The target was the bacterial endoribonuclease YbeY.

Target sequence: MSILLTTDEEIRELNSRYRDKDRATDVLSFPMDDDLLMGDVVISIERAIFQAGEYGFSEDEETARLLIHGTLHLLGYDHENGGRQAAKMKRKEDELMAALKAGALI

Starting minibinder sequence: MESLRERIKKRKVSKRKTVSKEALEKAIDLAEKEGDPEKILDHVVIFVIRAVWSGDADYIHFDPKTGRVELVIKLSPDLLKRLKELQ

Predicted complex (target, then binder):
């Protein structure tokens, strides 16, 4: 599994190149087909900082949330096209965030 | 509080691992025995987050000019196969 914490410019380029969308985003996930790596998660730190400030969260909290989201995606959780599936993923994200805070990691 | 980037920037090359792949695999074995596949996924996510926050990845590159961070966490081929079977 690879994790890239990067800029809006780089994540926009990756989104355009591999997802055919010319826009910045906060997180991208790239599943792998082989047995060596689970996949890649790419996070824009600039957008995470902006979203943390906008929503009143710490930068660490928002960065962790994005990393949890991207990792759940690689593990097969669905966040598109289904209200129930999106709600299930959101509940799992909240549960995992609470566990990490209780463990004083974040 | 110290941010993730500040922790990674200050990361010392540690001889002591703060995360254990063997402990992860044992926790996953137990979750399989209990028939709880969501617990397997939970253990993997928590392991990844802890590895990132402790700077205990198999590869880390920090670019001080841009703040760009690249981390690699290698999971065993057996674990990856088991995770794919849950999808």
């Amino acid at each position: 599994m690879s994790i890239l914490l990067t800029t809006d410019e780089e994540i926009r380029e990756l989104n355009s190149r591999y997802r055919d969308k010319d826009r910045a985003t906060d997180v991208l996930s790239f599943p792998m087909d082989d047995d060596l790596l689970m996949g890649d998660v790419v996070i824009s730190i600039e957008r995470a900082i902006f979203q943390a400030g906008e929503y009143g969260f710490s930068e660490d909290e928002e960065t962790a949330r994005l990393l949890i989201h991207g990792t759940l995606h690689l593990l097969g959780y669905d966040h598109e096209n289904g209200g129930r599936q999106a709600a299930k993923m959101k509940r799992k994200e909240d549960e995992l965030m609470a566990a990490l805070k209780a463990g004083a990691l974040i | 509080m110290e941010s993730l980037r500040e922790r990674i920037k200050k990361r010392k090359v540690s001889k002591r691992k703060t995360v254990s792949k063997e402990a992860l695999e044992k926790a996953i074995d137990l979750a399989e025995k209990e028939g709880d596949p969501e617990k397997i996924l939970d253990h993997v996510v928590i392991f990844v987050i802890r590895a990132v926050w402790s700077g205990d990845a198999d590869y880390i590159h920090f670019d001080p000019k841009t703040g760009r961070v690249e981390l690699v966490i290698k999971l065993s081929p057996d674990l990856l196969k088991r995770l794919k079977e849950l999808q």

All structures and outcomes described here were computed, and no binding was measured.

## Variant 1: I8E/V44P/R68M/E70D

The predicted verdict on I8E/V44P/R68M/E70D was greatly reduced binding, and the starting design remained the parent sequence. The complex could no longer be modelled reliably. Binder V44 had rested against target L75, and binder R68 had lain against target L4 while forming a salt bridge with E10. The other two positions had little or no contact. Proline probably disrupted the helix at 44, and methionine could not keep the charge pair, but neither effect was isolated.

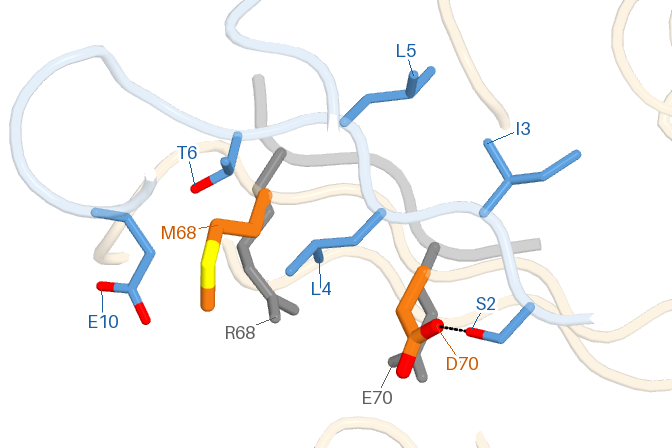
R68M and E70D near target L4 and E10, with old side chains gray, new ones orange and target residues blue. These views use one predicted model apiece and draw its polar contacts as dashes; the text goes by what most predictions agree on, which may be fewer bonds.

## Variant 2: L41I

When it came to L41I, predicted binding got better, and this variant became the parent sequence. Isoleucine met target L75 and Y77, as leucine had. Elsewhere, binder K84 gained a salt bridge with target D35, while binder D42 stopped packing against target K92. The branch nearer the backbone may have fitted this hydrophobic patch better, but the contacts did not clearly explain the gain.

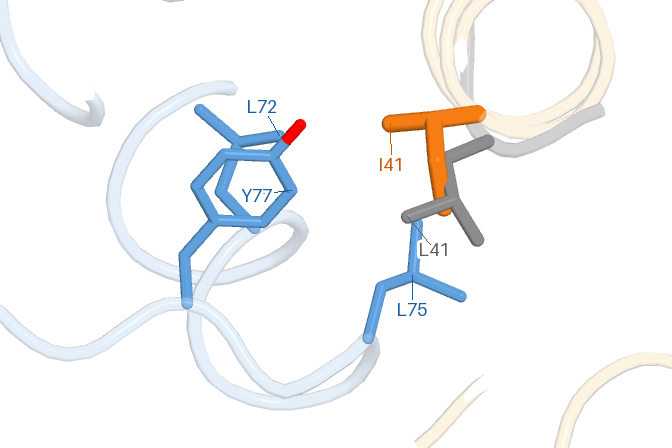
L41I beside target L72, L75 and Y77.

## Variant 3: I41L/V45I/I46L/V69H

I41L/V45I/I46L/V69H yielded a binder predicted to grip the target far less firmly than the parent sequence, and it was discarded. No dependable binding geometry emerged. Besides undoing L41I, it reshaped binder V45 and I46, which had covered target I68, L96 and L100. It also put polar histidine at binder 69, where valine had paired through its backbone with target L5 and packed against it. Crowding or misplaced polarity could have been responsible.

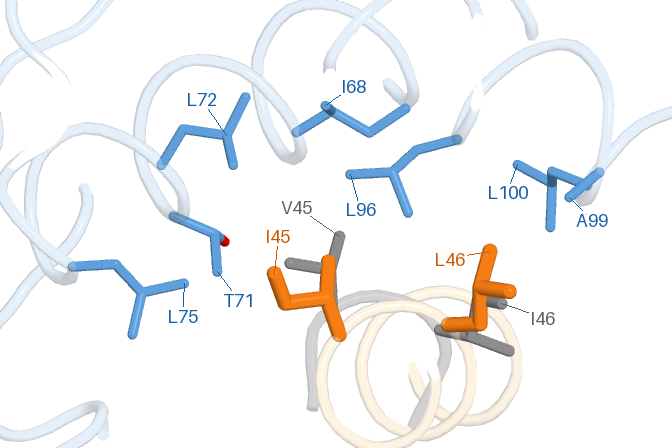
V45I and I46L near target I68, L72, L96 and L100.

## Variant 4: I49M

Per the model, I49M probably did not alter affinity, so the parent sequence kept I49. Methionine held on to target L67, I68 and L100, trading L105 for A64. This greasy surface apparently accepted a flexible hydrophobic chain as readily as a branched one. The salt bridge from binder K84 to target D35 disappeared without evident cost.

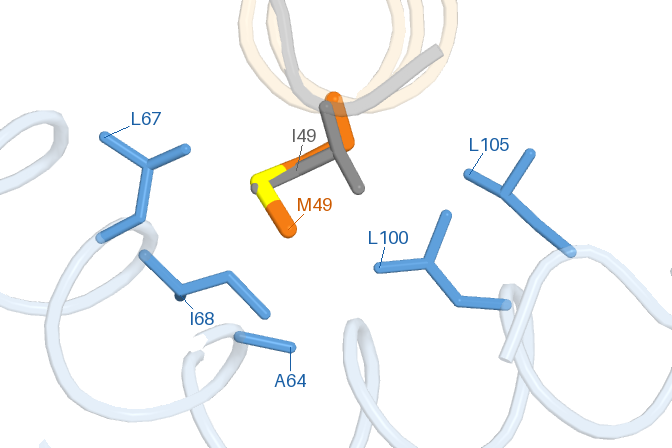
I49M among target A64, L67, I68, L100 and L105.

## Variant 5: L71I

The computed verdict on L71I was essentially unchanged binding, and it was not kept. Both residues formed backbone hydrogen bonding with target I3 and packed against its side chain. Such strand pairing uses main-chain atoms, which probably explained the tolerance for a similar hydrophobic residue.

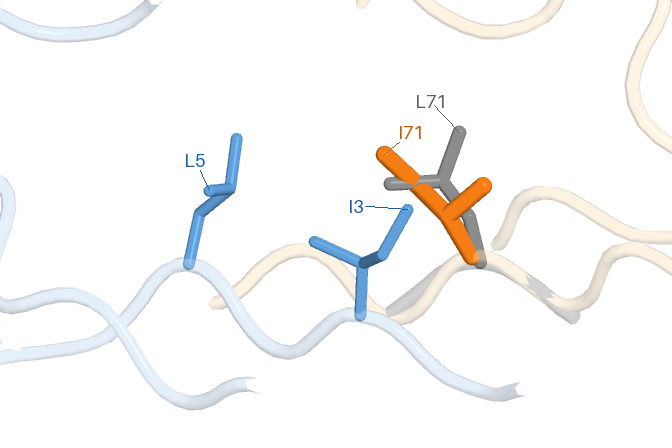
L71I next to target I3 and L5.

## Variant 6: V13T/I46L/I49M/W53F

With V13T/I46L/I49M/W53F, modelled binding stayed about where it was, as did the parent sequence. Binder position 13 remained out of steady contact. Binder L46 added target A99, M49 again traded target L105 for A64, and F53 kept tryptophan's partners while adding target L67 and I106. However, binder V45, V52 and I73 lost packing, so the gains and losses may have cancelled.

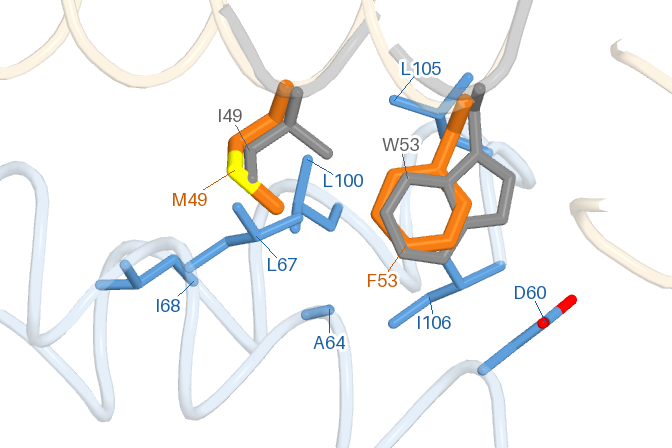
W53F and I49M near target D60, A64, L67, L100 and I106.

## Variant 7: L80V

L80V yielded a binder expected to hold the target about as firmly as the parent sequence, which was retained. The shorter valine still reached the target loop from D35 to M38, suggesting that a small hydrophobic group sufficed. Binder K84 exchanged its salt bridge with target D35 for hydrogen bonds to the backbone of M32 and L37.

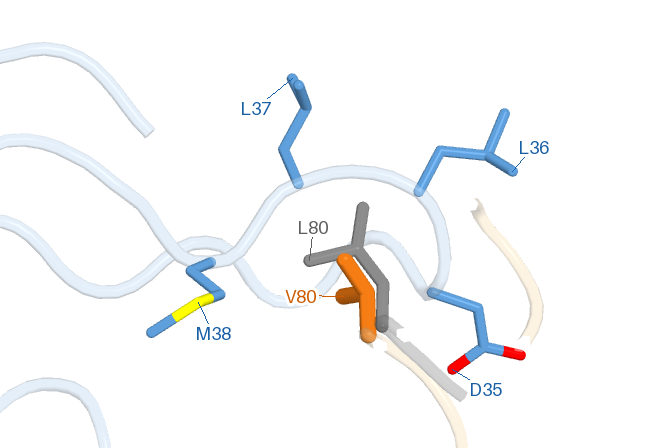
L80V against target D35, L36, L37 and M38.

## Variant 8: A23E

According to the model, A23E probably left affinity alone, and it was not adopted. Neither residue at this position in the binder's second helix made lasting contact with the target, so the new charge presumably had nothing to act on.

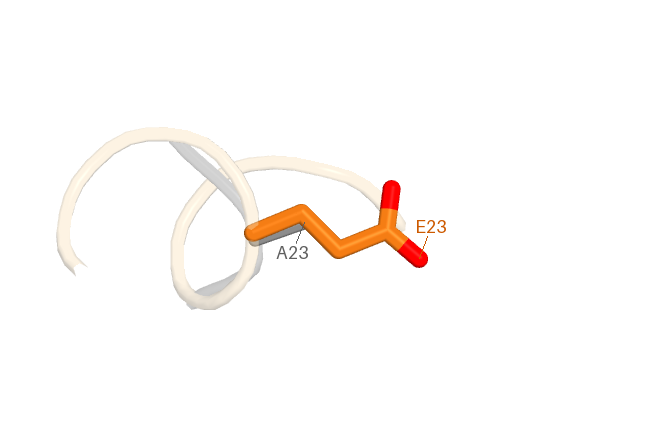
A23E, with no target residue close enough to be drawn.

## Variant 9: E38K/I49L/R50I/L80Q

The predicted verdict on E38K/I49L/R50I/L80Q was sharply reduced binding, and the parent sequence stood. Binder E38 had hydrogen bonded to target Y77 and formed salt bridges with K88 and K92. Lysine lost these and brought positive charge to an already positive patch. Binder L49 lost target L105, which I50 still touched. Binder Q80 hydrogen bonded to the target loop's backbone but gave up packing on D35 and M38. Charge repulsion and poorer hydrophobic cover were both plausible causes.

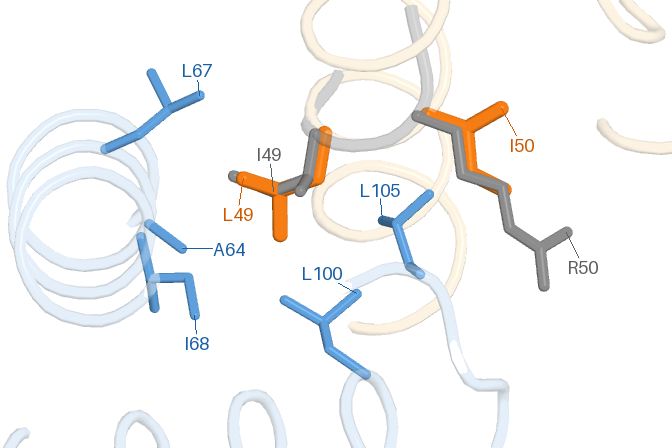
I49L and R50I near target L67, I68, L100 and L105.

## Variant 10: E38G

When it came to E38G, computed binding stayed roughly where it was, and the parent sequence kept E38. Glycine gave up the hydrogen bond to target Y77 and the salt bridges with K88 and K92, only grazing the latter. Exposed charge pairs often contribute little because water competes for them. Their loss alone was therefore unlikely to explain variant 9, although repulsion by lysine remained possible.

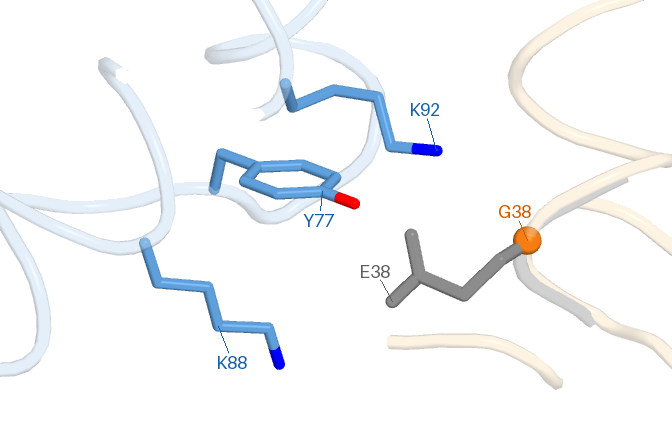
E38G facing target Y77, K88 and K92.

## Variant 11: R50Y

R50Y gave a binder predicted to grip about as firmly as the parent sequence, and it was set aside. Arginine had leaned on target L105 without a charged partner, and tyrosine added L100. The extra aromatic surface brought no clear benefit, suggesting that this position was undemanding.

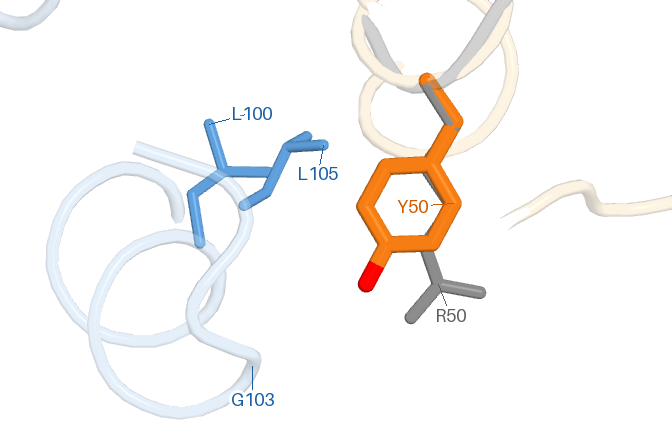
R50Y near target L100, G103 and L105.

## Variant 12: E2A

Per the model, E2A probably made no difference to affinity, and the parent sequence was unchanged. Glutamate and alanine both merely brushed target D60. Removing an acid near another acid can relieve repulsion, but this end of the binder seemed too loosely engaged for that to matter.

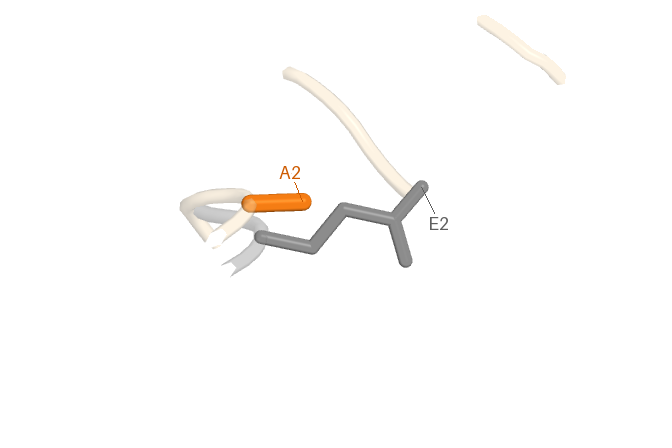
E2A, with no target residue within drawing range.

## Variant 13: R50A/W53F/L71I/L80V

The predicted verdict on R50A/W53F/L71I/L80V was improved binding, and this variant became the parent sequence. Binder A50 still touched target L105. Binder F53 kept target D60, T63 and A64 and exchanged L105 for I106. Binder I71 stayed paired with target I3, and V80 covered target L36 to M38 but not D35. Elsewhere, binder S3 met target E59, and binder R7 formed a salt bridge with target D60.

Smaller side chains may have let the binder settle more closely. No single substitution could be credited, since L71I and L80V had each been neutral alone, W53F had been part of a neutral combination, and R50A was not tested separately.

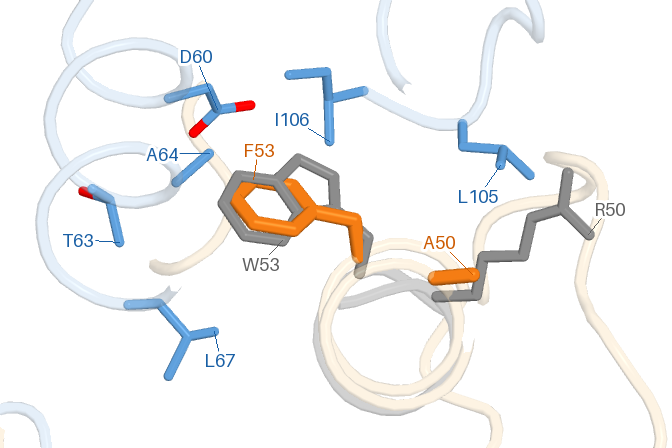
W53F and R50A near target D60, T63, A64, L105 and I106.

## Variant 14: S3T

With S3T, predicted binding stayed about where it was, so the parent sequence kept serine. Both small hydroxyl-bearing residues lay against target E59, and threonine's extra methyl group found no new partner.

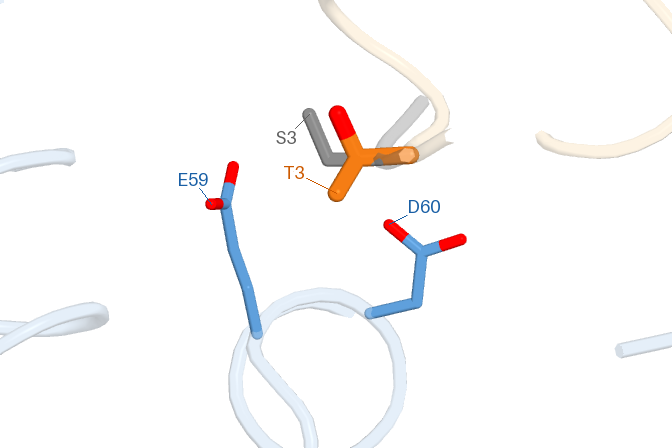
S3T beside target E59 and D60.

## Variant 15: E2K/F53Y/L83I/Q87M

E2K/F53Y/L83I/Q87M yielded a binder modelled to grip less firmly than the parent sequence, and it was dropped. Binder position 2 still only skimmed target D60. Binder Y53 hydrogen bonded to the backbone of target D60 and A64 but lost T63. Binder I83 withdrew from target L75, while M87 lost both glutamine's hydrogen bond to the target L74 backbone and its contact with G76. A looser hold around target L75, or the cost of burying a hydroxyl at 53, could have explained the decline.

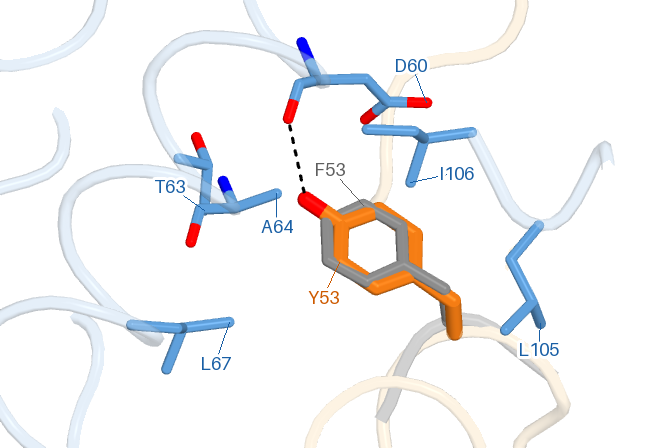
F53Y among target D60, T63, A64 and I106.

## Variant 16: V48I

The model indicated that V48I probably did not alter affinity, and it was not carried forward. Isoleucine kept target M1 and also reached M38, but binder V44 lost target L75. The added bulk seemed to redistribute hydrophobic packing without improving it.

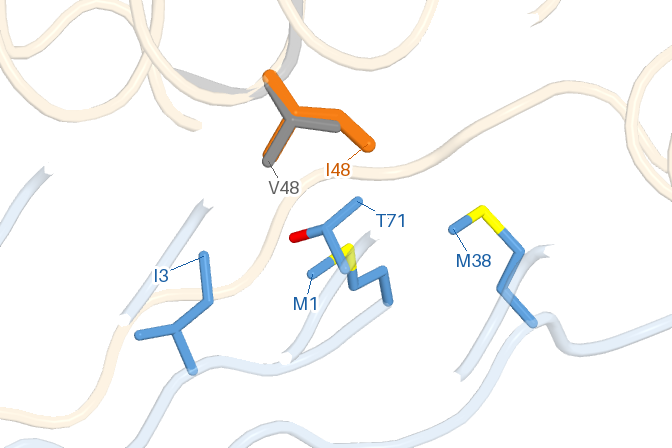
V48I near target M1, I3, M38 and T71.

## Variant 17: R16K

The computed verdict on R16K was much the same binding, and the parent sequence was retained. Arginine in this binder loop had rested on the target's terminal I106, whereas lysine made no persistent contact. That peripheral interaction appeared dispensable.

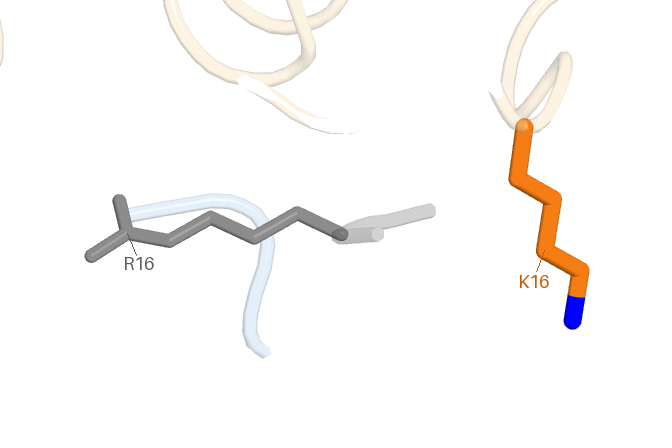
R16K, with the old binder laid onto the new pose and no target residue close enough to be drawn.

## Variant 18: S3A

When it came to S3A, modelled binding stayed roughly where it was, and the substitution was not kept. Alanine hardly reached target E59. Binder L4 lost its backbone hydrogen bond to target D60 and took over target I45 from binder R5, which also lost its salt bridge with target E59. This end of the binder could apparently rearrange at little cost.

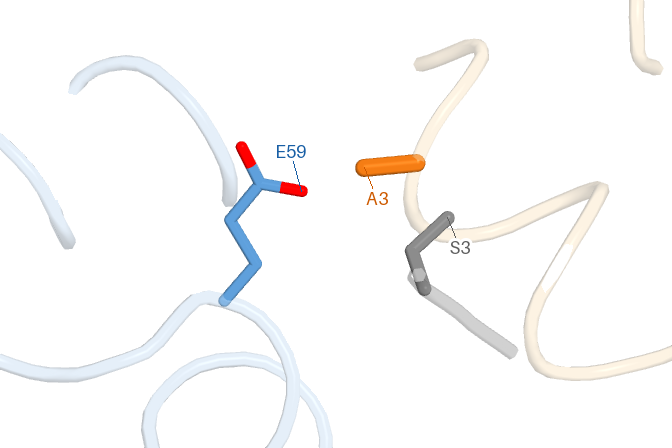
S3A near target E59, with the old binder laid onto the new pose.

## What the predictions favored

The best design was variant 13, which carried L41I/R50A/W53F/L71I/L80V. It was predicted to bind better than the starting design, with a confidently modelled interface.

Final sequence: MESLRERIKKRKVSKRKTVSKEALEKAIDLAEKEGDPEKIIDHVVIFVIAAVFSGDADYIHFDPKTGRVEIVIKLSPDLVKRLKELQ

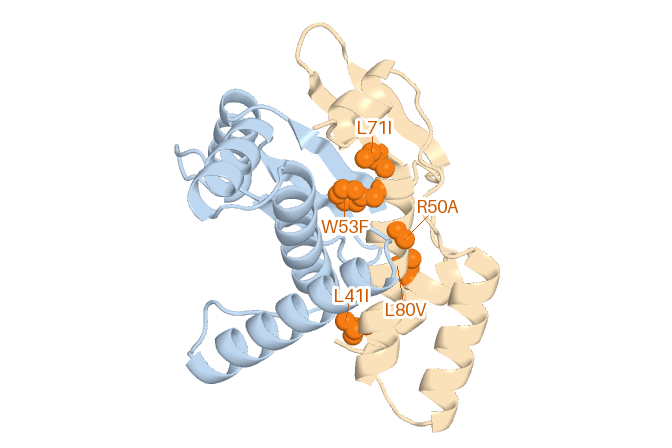
The final complex, with the target pale blue, the binder pale orange and side chains that differ from the start as orange spheres.

The predictions favored a hydrophobic face on the binder's third helix. I41, V44, V45, I46, V48, I49 and V52 covered target M1, L67, I68, L75, Y77, L96 and L100, with a small residue at 50 and phenylalanine at 53 completing the face. Isoleucine at 41 was the only substitution predicted to help on its own. Extra bulk at 48 or a different hydrophobic shape at 49 was tolerated but not rewarded.

Beside this helix, binder V69, I71 and I73 paired through their backbones with target L5, I3 and M1, a setting suited to hydrophobic, strand-forming residues. On the fourth helix, valine or leucine at 80 covered the target loop around L37, while L83 and the following Q87 held the region around target L75.

Binder positions 2, 3, 16 and 23 offered little to gain, and even the salt bridges of E38 were expendable. The changes to avoid, each seen only in combinations predicted to bind worse, were proline in the interface helix, polar residues at 69 or 80, lysine facing target K88 and K92, and substitutions that loosened the hold around target L75.